The target is a DUF1817 domain-containing protein from unclassified Cyanobacteriota.

Target sequence: MRYLTATDIAQLGESLRQIDPAWANQPGSLGEQRVWYQGQEPYFDLMIERQGETISWLQLTLRGQALSWQATTNRITTGETEELDMPPLVSYYAASKGIRLESNFDADFVKLAIAILQTRPEDALLSRAAALLVEAMKA

Starting nanobody, numbered sequentially along the chain: QVQLQESGGGLVQPGGSLRLSCAASGSISDLLNMGWYRQPPGKQREWVATIFYDGVTFYADSVKGRFAISRDNAKNTVYLQMNDLKPEDTAVYYCNAQKGFRFSWGQGTQVTVSS

The two are predicted to dock like this:
Amino acid sequence: MRYLTATDIAQLGESLRQIDPAWANQPGSLGEQRVWYQGQEPYFDLMIERQGETISWLQLTLRGQALSWQATTNRITTGETEELDMPPLVSYYAASKGIRLESNFDADFVKLAIAILQTRPEDALLSRAAALLVEAMKA
Amino acid sequence: QVQLQESGGGLVQPGGSLRLSCAASGSISDLLNMGWYRQPPGKQREWVATIFYDGVTFYADSVKGRFAISRDNAKNTVYLQMNDLKPEDTAVYYCNAQKGFRFSWGQGTQVTVSS
Repeated sequence: MRYLTATDIAQLGESLRQIDPAWANQPGSLGEQRVWYQGQEPYFDLMIERQGETISWLQLTLRGQALSWQATTNRITTGETEELDMPPLVSYYAASKGIRLESNFDADFVKLAIAILQTRPEDALLSRAAALLVEAMKA
Repeated sequence: QVQLQESGGGLVQPGGSLRLSCAASGSISDLLNMGWYRQPPGKQREWVATIFYDGVTFYADSVKGRFAISRDNAKNTVYLQMNDLKPEDTAVYYCNAQKGFRFSWGQGTQVTVSS
């Protein structure tokens, strides 16, 4: 609830920048790529796993809240981080190890995330991620 | 595929009001998410407002309290009520909608707020 007030959605979306940690960004055995967008505020991150143009998984964290989506289930799960940490310089975002994708679905957080992503219509990957979340919420 | 057409733009003095309309070529009741964007002169298109299927709305901070997005499923139309207009609101306004995995954009309507 309180994480949704006084939010500058456009500023959050504009702050997302694709990070290329080349030393940590290696394809998986099936050619998957991980793409990391880092936002301007601490612990604001979007991780996307894709194979070509197909997103297989994504996770967004913002202000102690998190969501995840997987293509195999077409399901969104939401949760909270247990504590705030400084983001690491590696490809693995260790500050989110305390994320609990809880049983209580937070639709308001998912809608906020969608709105943030949709502020970047020029970025095809962010737009695709938003579209996936919108479709998954309909189910 | 949904076709969208904006209307209601025009020239207005600061402090004035306009109501933009976005008419859809088909039912919008099954469109999960619709929004308004604007492109100010010489700038990139920026997000203005979003409305979800259940009526939940989000606004850019620059328009919050002055603009209101709404939808009328019976008329297959989304609206943007713009009050207390300022010169910085001058832009071409675009609506968009998502159906399935496809985004549809309108052609845009010009709003000019003369200082």

All structures and binding outcomes here are computed predictions, and none comes from an experiment.

## Candidate 1: F52Q and F103Q

Two binder phenylalanines become glutamine: F52 in CDR2, which lies against target K111 and I114, and F103 in CDR3, which rests on target S127 and A131. The predicted verdict is strongly destabilizing for binding. No reliable binding pose emerges, plausibly because flexible amides cannot replace flat rings against the target's helices, though either edit could be responsible. The starting design remains the parent, the design that receives the next edits.

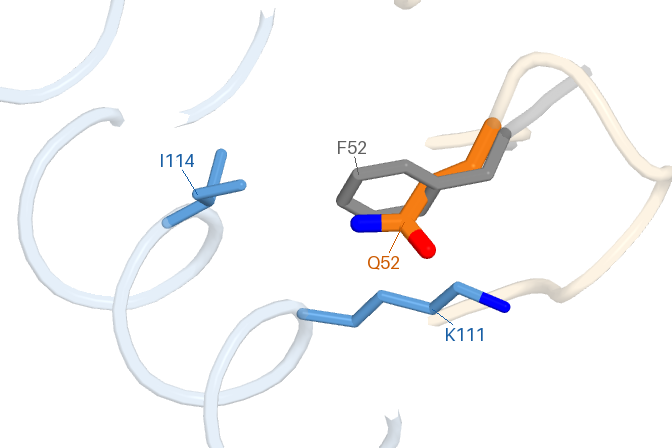
F52Q laid onto the parent's pose near target K111 and I114, with the old side chain gray, the new one orange and target residues blue. Each close-up shows one of several predicted models, with close polar atoms joined by dashes; the text counts only contacts that most of the models share.

## Candidate 2: Y53S and Q98R

Binder Y53 only grazes target M137, while Q98 in CDR3 contacts target A131 and V134 and hydrogen bonds to the A131 backbone. The double mutant is expected to bind much less avidly than the parent. It cannot be placed with confidence. Arginine may be too long for the glutamine's niche, but Y53S could also contribute.

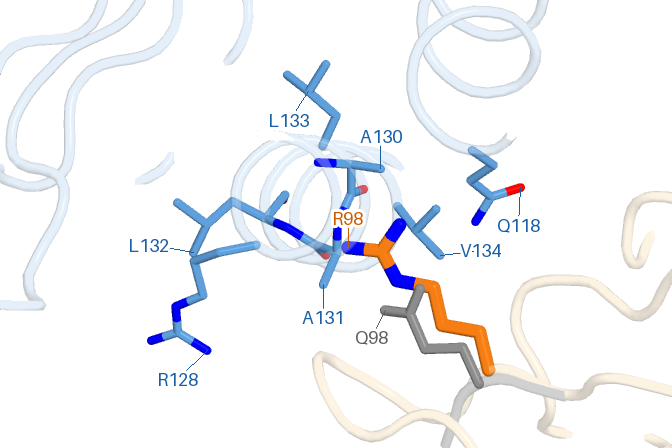
Q98R laid onto the parent's pose, among target residues including Q118, A131 and V134.

## Candidate 3: D30F

Binder D30 in CDR1 hydrogen bonds through its backbone to target K138. The prediction places D30F far below the parent, with no dependable pose. A backbone bond need not depend on the side chain, so this contact does not explain the drop. Aspartate may support the loop's shape or complement the lysine's charge.

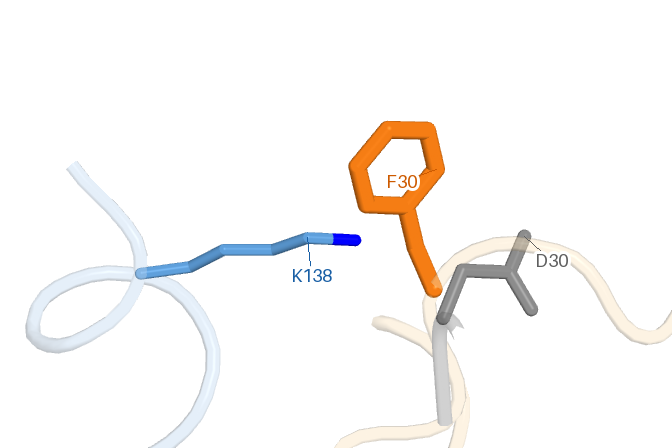
D30F laid onto the parent's pose beside target K138.

## Candidate 4: Y59D

Binder Y59 in CDR2 has no consistent contact with the target. The predicted effect of Y59D is that binding stays about the same. The aspartate finds no lasting partner either, although the pose shifts and binder D61 loses touch with target D8. The tyrosine seems dispensable, but the edit is not kept.

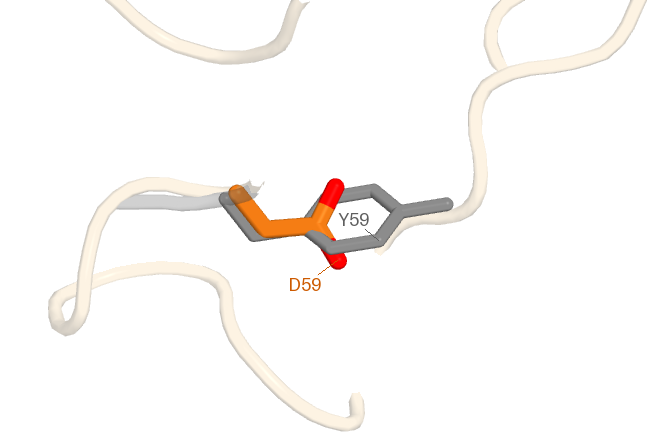
Y59D with the parent laid onto the new pose and no target residue near enough to draw.

## Candidate 5: D30L and D54S

These edits replace binder D30, with its backbone bond to target K138, and D54 in CDR2, which forms a salt bridge with target K111. Versus the parent, the pair is predicted to bind far worse. No convincing complex forms. Serine cannot preserve the salt bridge, but a hydrophobic residue at position 30 has already fared badly alone, so both edits are suspects.

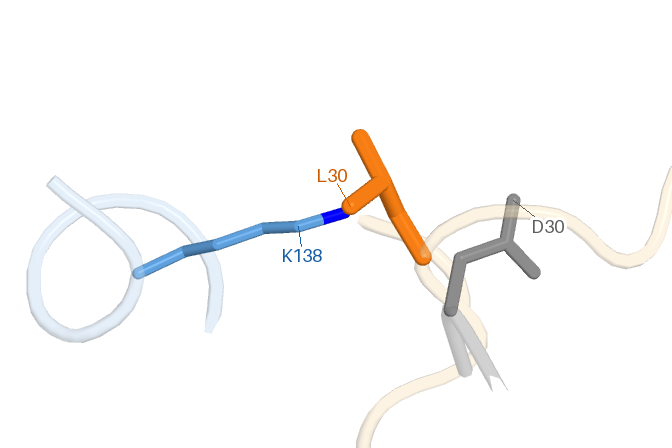
D30L laid onto the parent's pose next to target K138.

## Candidate 6: N33K

Binder N33 in CDR1 hydrogen bonds to target Q118 and touches V134. With N33K, the binder is expected to bind much less strongly. Its placement becomes uncertain, perhaps because a long, charged side chain fits poorly in this partly nonpolar spot.

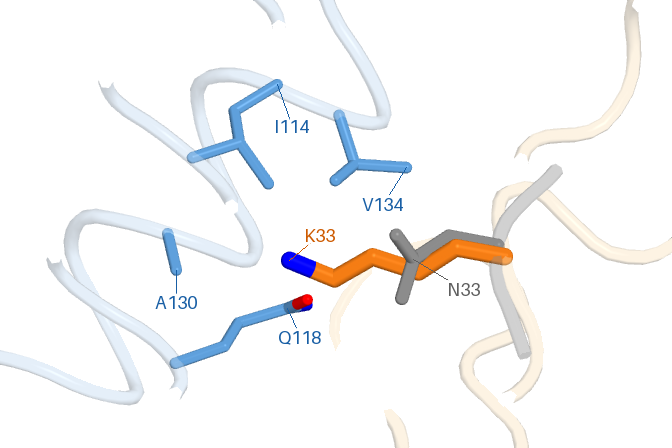
N33K laid onto the parent's pose among target I114, Q118, A130 and V134.

## Candidate 7: Y59A and G100D

Binder Y59 has no regular target partner, and G100 in CDR3 makes a backbone hydrogen bond to target E135. The computed verdict is strongly stabilizing for binding, and this candidate becomes the parent.

A59 makes no lasting contact, D100 keeps the backbone bond, and binder Q98 and the F101 backbone now also hydrogen bond to target E135. Replacing a flexible glycine may hold CDR3 in a shape that suits E135, despite the added negative charge. Neither edit is tried alone, so the gain belongs to the pair.

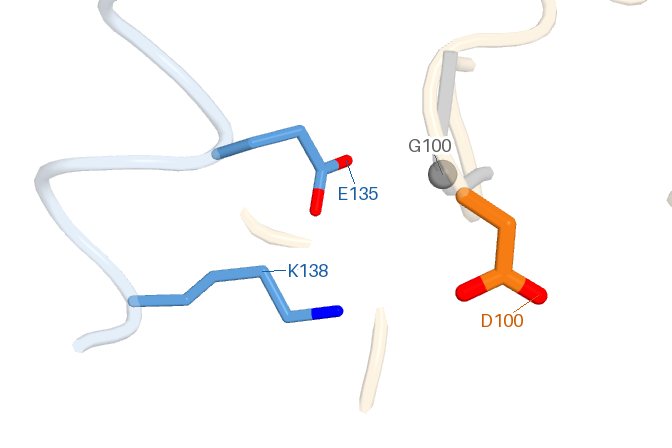
G100D with target E135 and K138.

## Candidate 8: L32F and Q98K

Binder L32 in CDR1 sits against target V134 and K138, while Q98 touches target A131 and V134 and hydrogen bonds to E135 and the A131 backbone. This mutant is predicted to bind far less avidly than the parent. It adopts a different pose, where F32 has no stable contact and K98 merely brushes target D45. Losing the glutamine's bonds or crowding position 32 could each dislodge it.

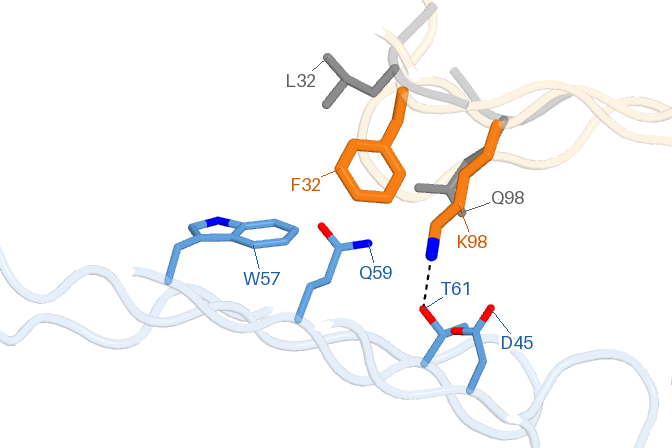
Q98K and L32F with the parent laid onto the new pose, showing target D45, W57, Q59 and T61.

## Candidate 9: L32E and N33L

In the parent, binder L32 leans on target V134 and K138, and its neighbor N33 hydrogen bonds to target Q118. Modelling places the pair above the parent, so both edits carry forward.

E32 keeps the leucine's contacts, while L33 trades the hydrogen bond for packing against target Q118 and V134. Binder F103 leaves target S127 for Q118 and A131, and binder Q98 loses its bond to the A131 backbone. Leucine may suit the partly nonpolar site, and glutamate may complement target K138, but their contributions cannot be separated.

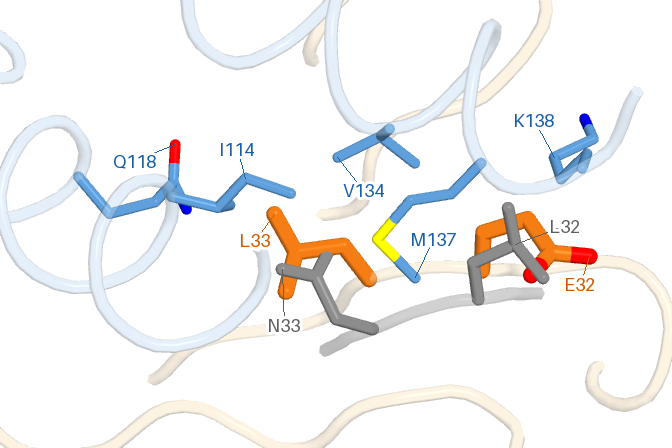
L32E and N33L with target I114, Q118, V134, M137 and K138.

## Candidate 10: T50K and Q98H

Binder T50 in CDR2 just reaches target Q118, and Q98 lies along target A131, V134 and E135, hydrogen bonding to the last. The expected effect of these edits is that binding gets much weaker. No trustworthy pose remains. Lysine may crowd the interface, or histidine's rigid ring may fail to match glutamine's reach.

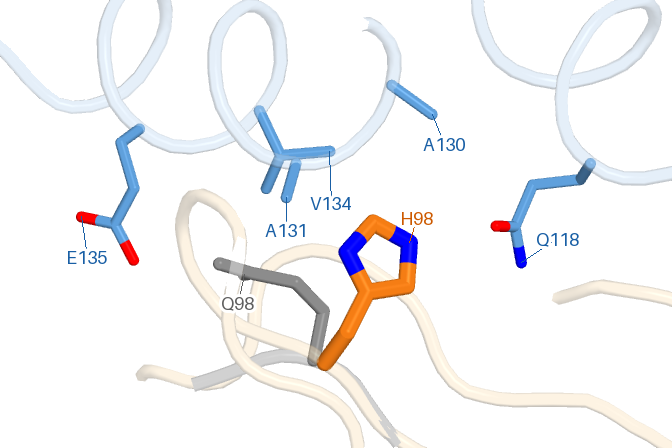
Q98H laid onto the parent's pose, with target residues including A131, V134 and E135.

## Candidate 11: F52Y

This edit adds a hydroxyl to the binder ring that meets target K111 and I114. Versus the parent, F52Y is predicted to bind far worse. Even this small addition leaves no clear pose, suggesting that the site has little room or little tolerance for a polar group.

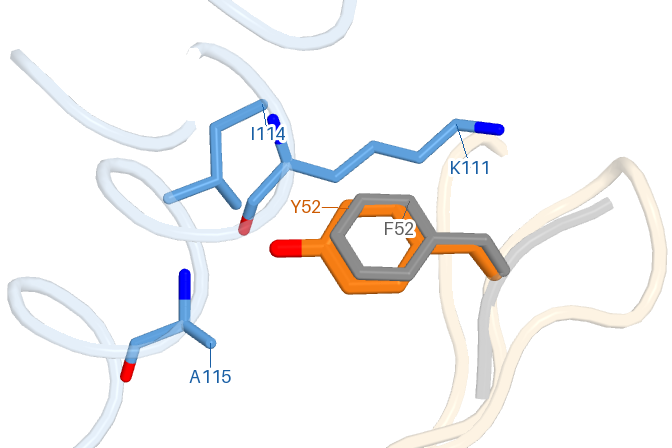
F52Y laid onto the parent's pose near target K111, I114 and A115.

## Candidate 12: F52K

Here lysine replaces the same binder ring beside target K111 and I114. Edited this way, the binder is expected to bind much less strongly. Its position on the target is unresolved, probably because it gives up a broad nonpolar face and brings a positive charge near K111.

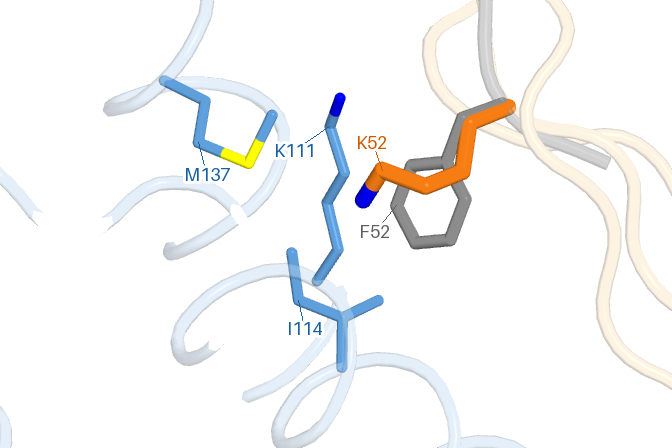
F52K laid onto the parent's pose near target K111, I114 and M137.

## Candidate 13: E32N

Binder E32 rests against target V134 and K138. The predicted verdict on E32N is stabilizing for binding, making this the new parent.

N32 retains that packing and adds hydrogen bonds to target E135 and K138. Binder F52 and Y53 gain contact with target V134, and Y53 also with K138, while binder F103 lets go of target Q118. A neutral amide can both donate and accept hydrogen bonds, which likely suits a site where an acid and a base sit a helical turn apart.

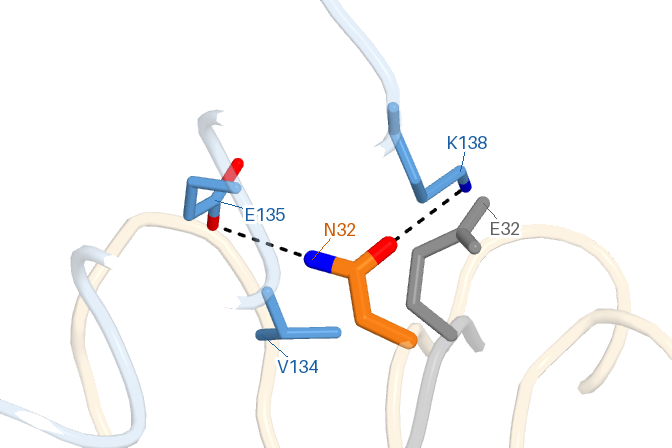
E32N with target V134, E135 and K138.

## Candidate 14: N32L and L33R

Binder N32 touches target V134 and hydrogen bonds to E135 and K138, while L33 nestles among target I114, Q118 and V134. The mutant is expected to bind far less avidly than the parent.

The modelled binder moves elsewhere. L32 meets target W23 and W36, while R33 touches target Q38, forms a salt bridge with D45 and bonds to the backbones of G39, E41 and F44. These contacts apparently do not make up for leaving the original site. Since earlier parents accommodate L32, the bulky, charged arginine is the likelier cause.

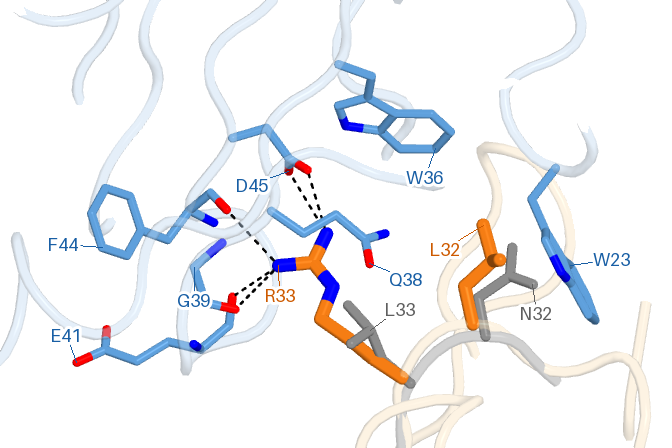
L33R and N32L with the parent laid onto the new pose, showing target residues including W23, W36, Q38 and D45.

## Candidate 15: F52D and D54Y

Binder F52 now contacts target K111, I114 and V134, and D54 forms its salt bridge with K111. The prediction puts this pair far below the parent, without a credible pose. Swapping the places of ring and acid probably disrupts both the nonpolar packing and the charge pairing.

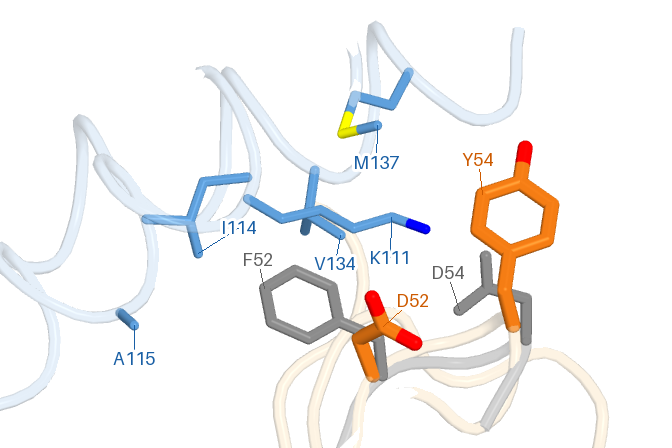
F52D and D54Y laid onto the parent's pose, with target residues including K111, I114 and V134.

## Candidate 16: F52A

This edit trims binder F52, which spans target K111, I114 and V134, to a methyl group. The predicted effect is that binding gets far weaker. No well-defined complex results, so being nonpolar is apparently insufficient without the ring's size and shape.

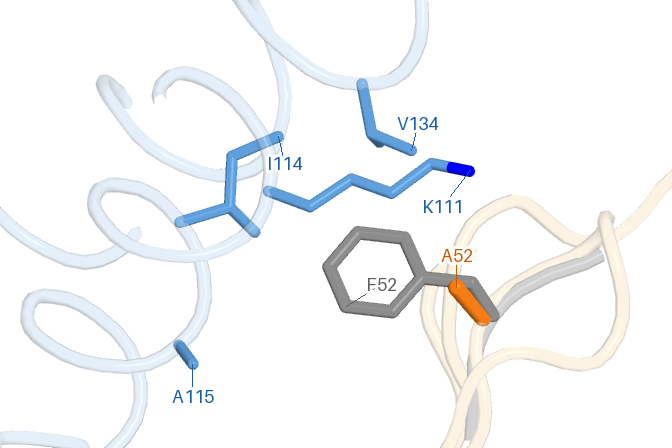
F52A laid onto the parent's pose near target K111, I114, A115 and V134.

## The final design and what the target wants

Candidate 13 is the best overall. It carries L32N, N33L, Y59A and G100D and is predicted to bind far better than the starting design.

Final sequence: QVQLQESGGGLVQPGGSLRLSCAASGSISDLNLMGWYRQPPGKQREWVATIFYDGVTFAADSVKGRFAISRDNAKNTVYLQMNDLKPEDTAVYYCNAQKDFRFSWGQGTQVTVSS

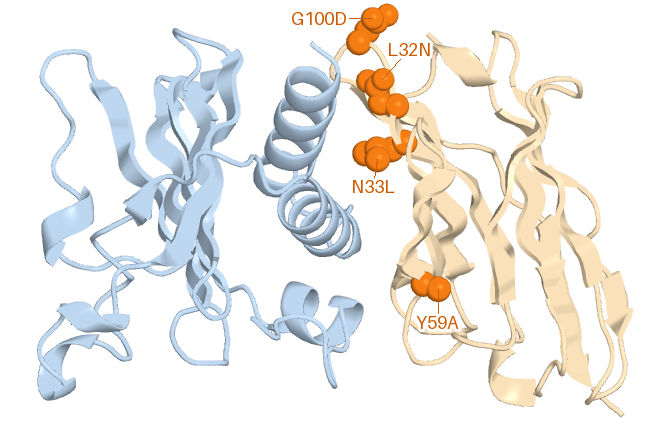
The final complex, with the target pale blue, the binder pale orange and side chains that differ from the start as orange spheres.

The predictions favor a binder that covers the target's helical surface around I114, Q118 and V134 with closely fitting nonpolar side chains. That means leucine at binder position 33 and phenylalanine at 52, where even tyrosine is a poor substitute.

Around target E135 and K138, they favor hydrogen bonding from neutral amides at binder positions 32 and 98 and from the backbone of D100 and F101. Binder D30 is worth keeping, as are D54 opposite target K111 and F103 against target S127 and A131. The evidence for positions 54, 98, 100 and 103, and for leucine at 33, comes from paired edits. Binder Y37, W47, F58 and W105 add aromatic contacts whose importance is untested.

The predictions argue against replacing F52, putting hydrophobic residues at binder position 30, or placing lysine or arginine at 33 or 98.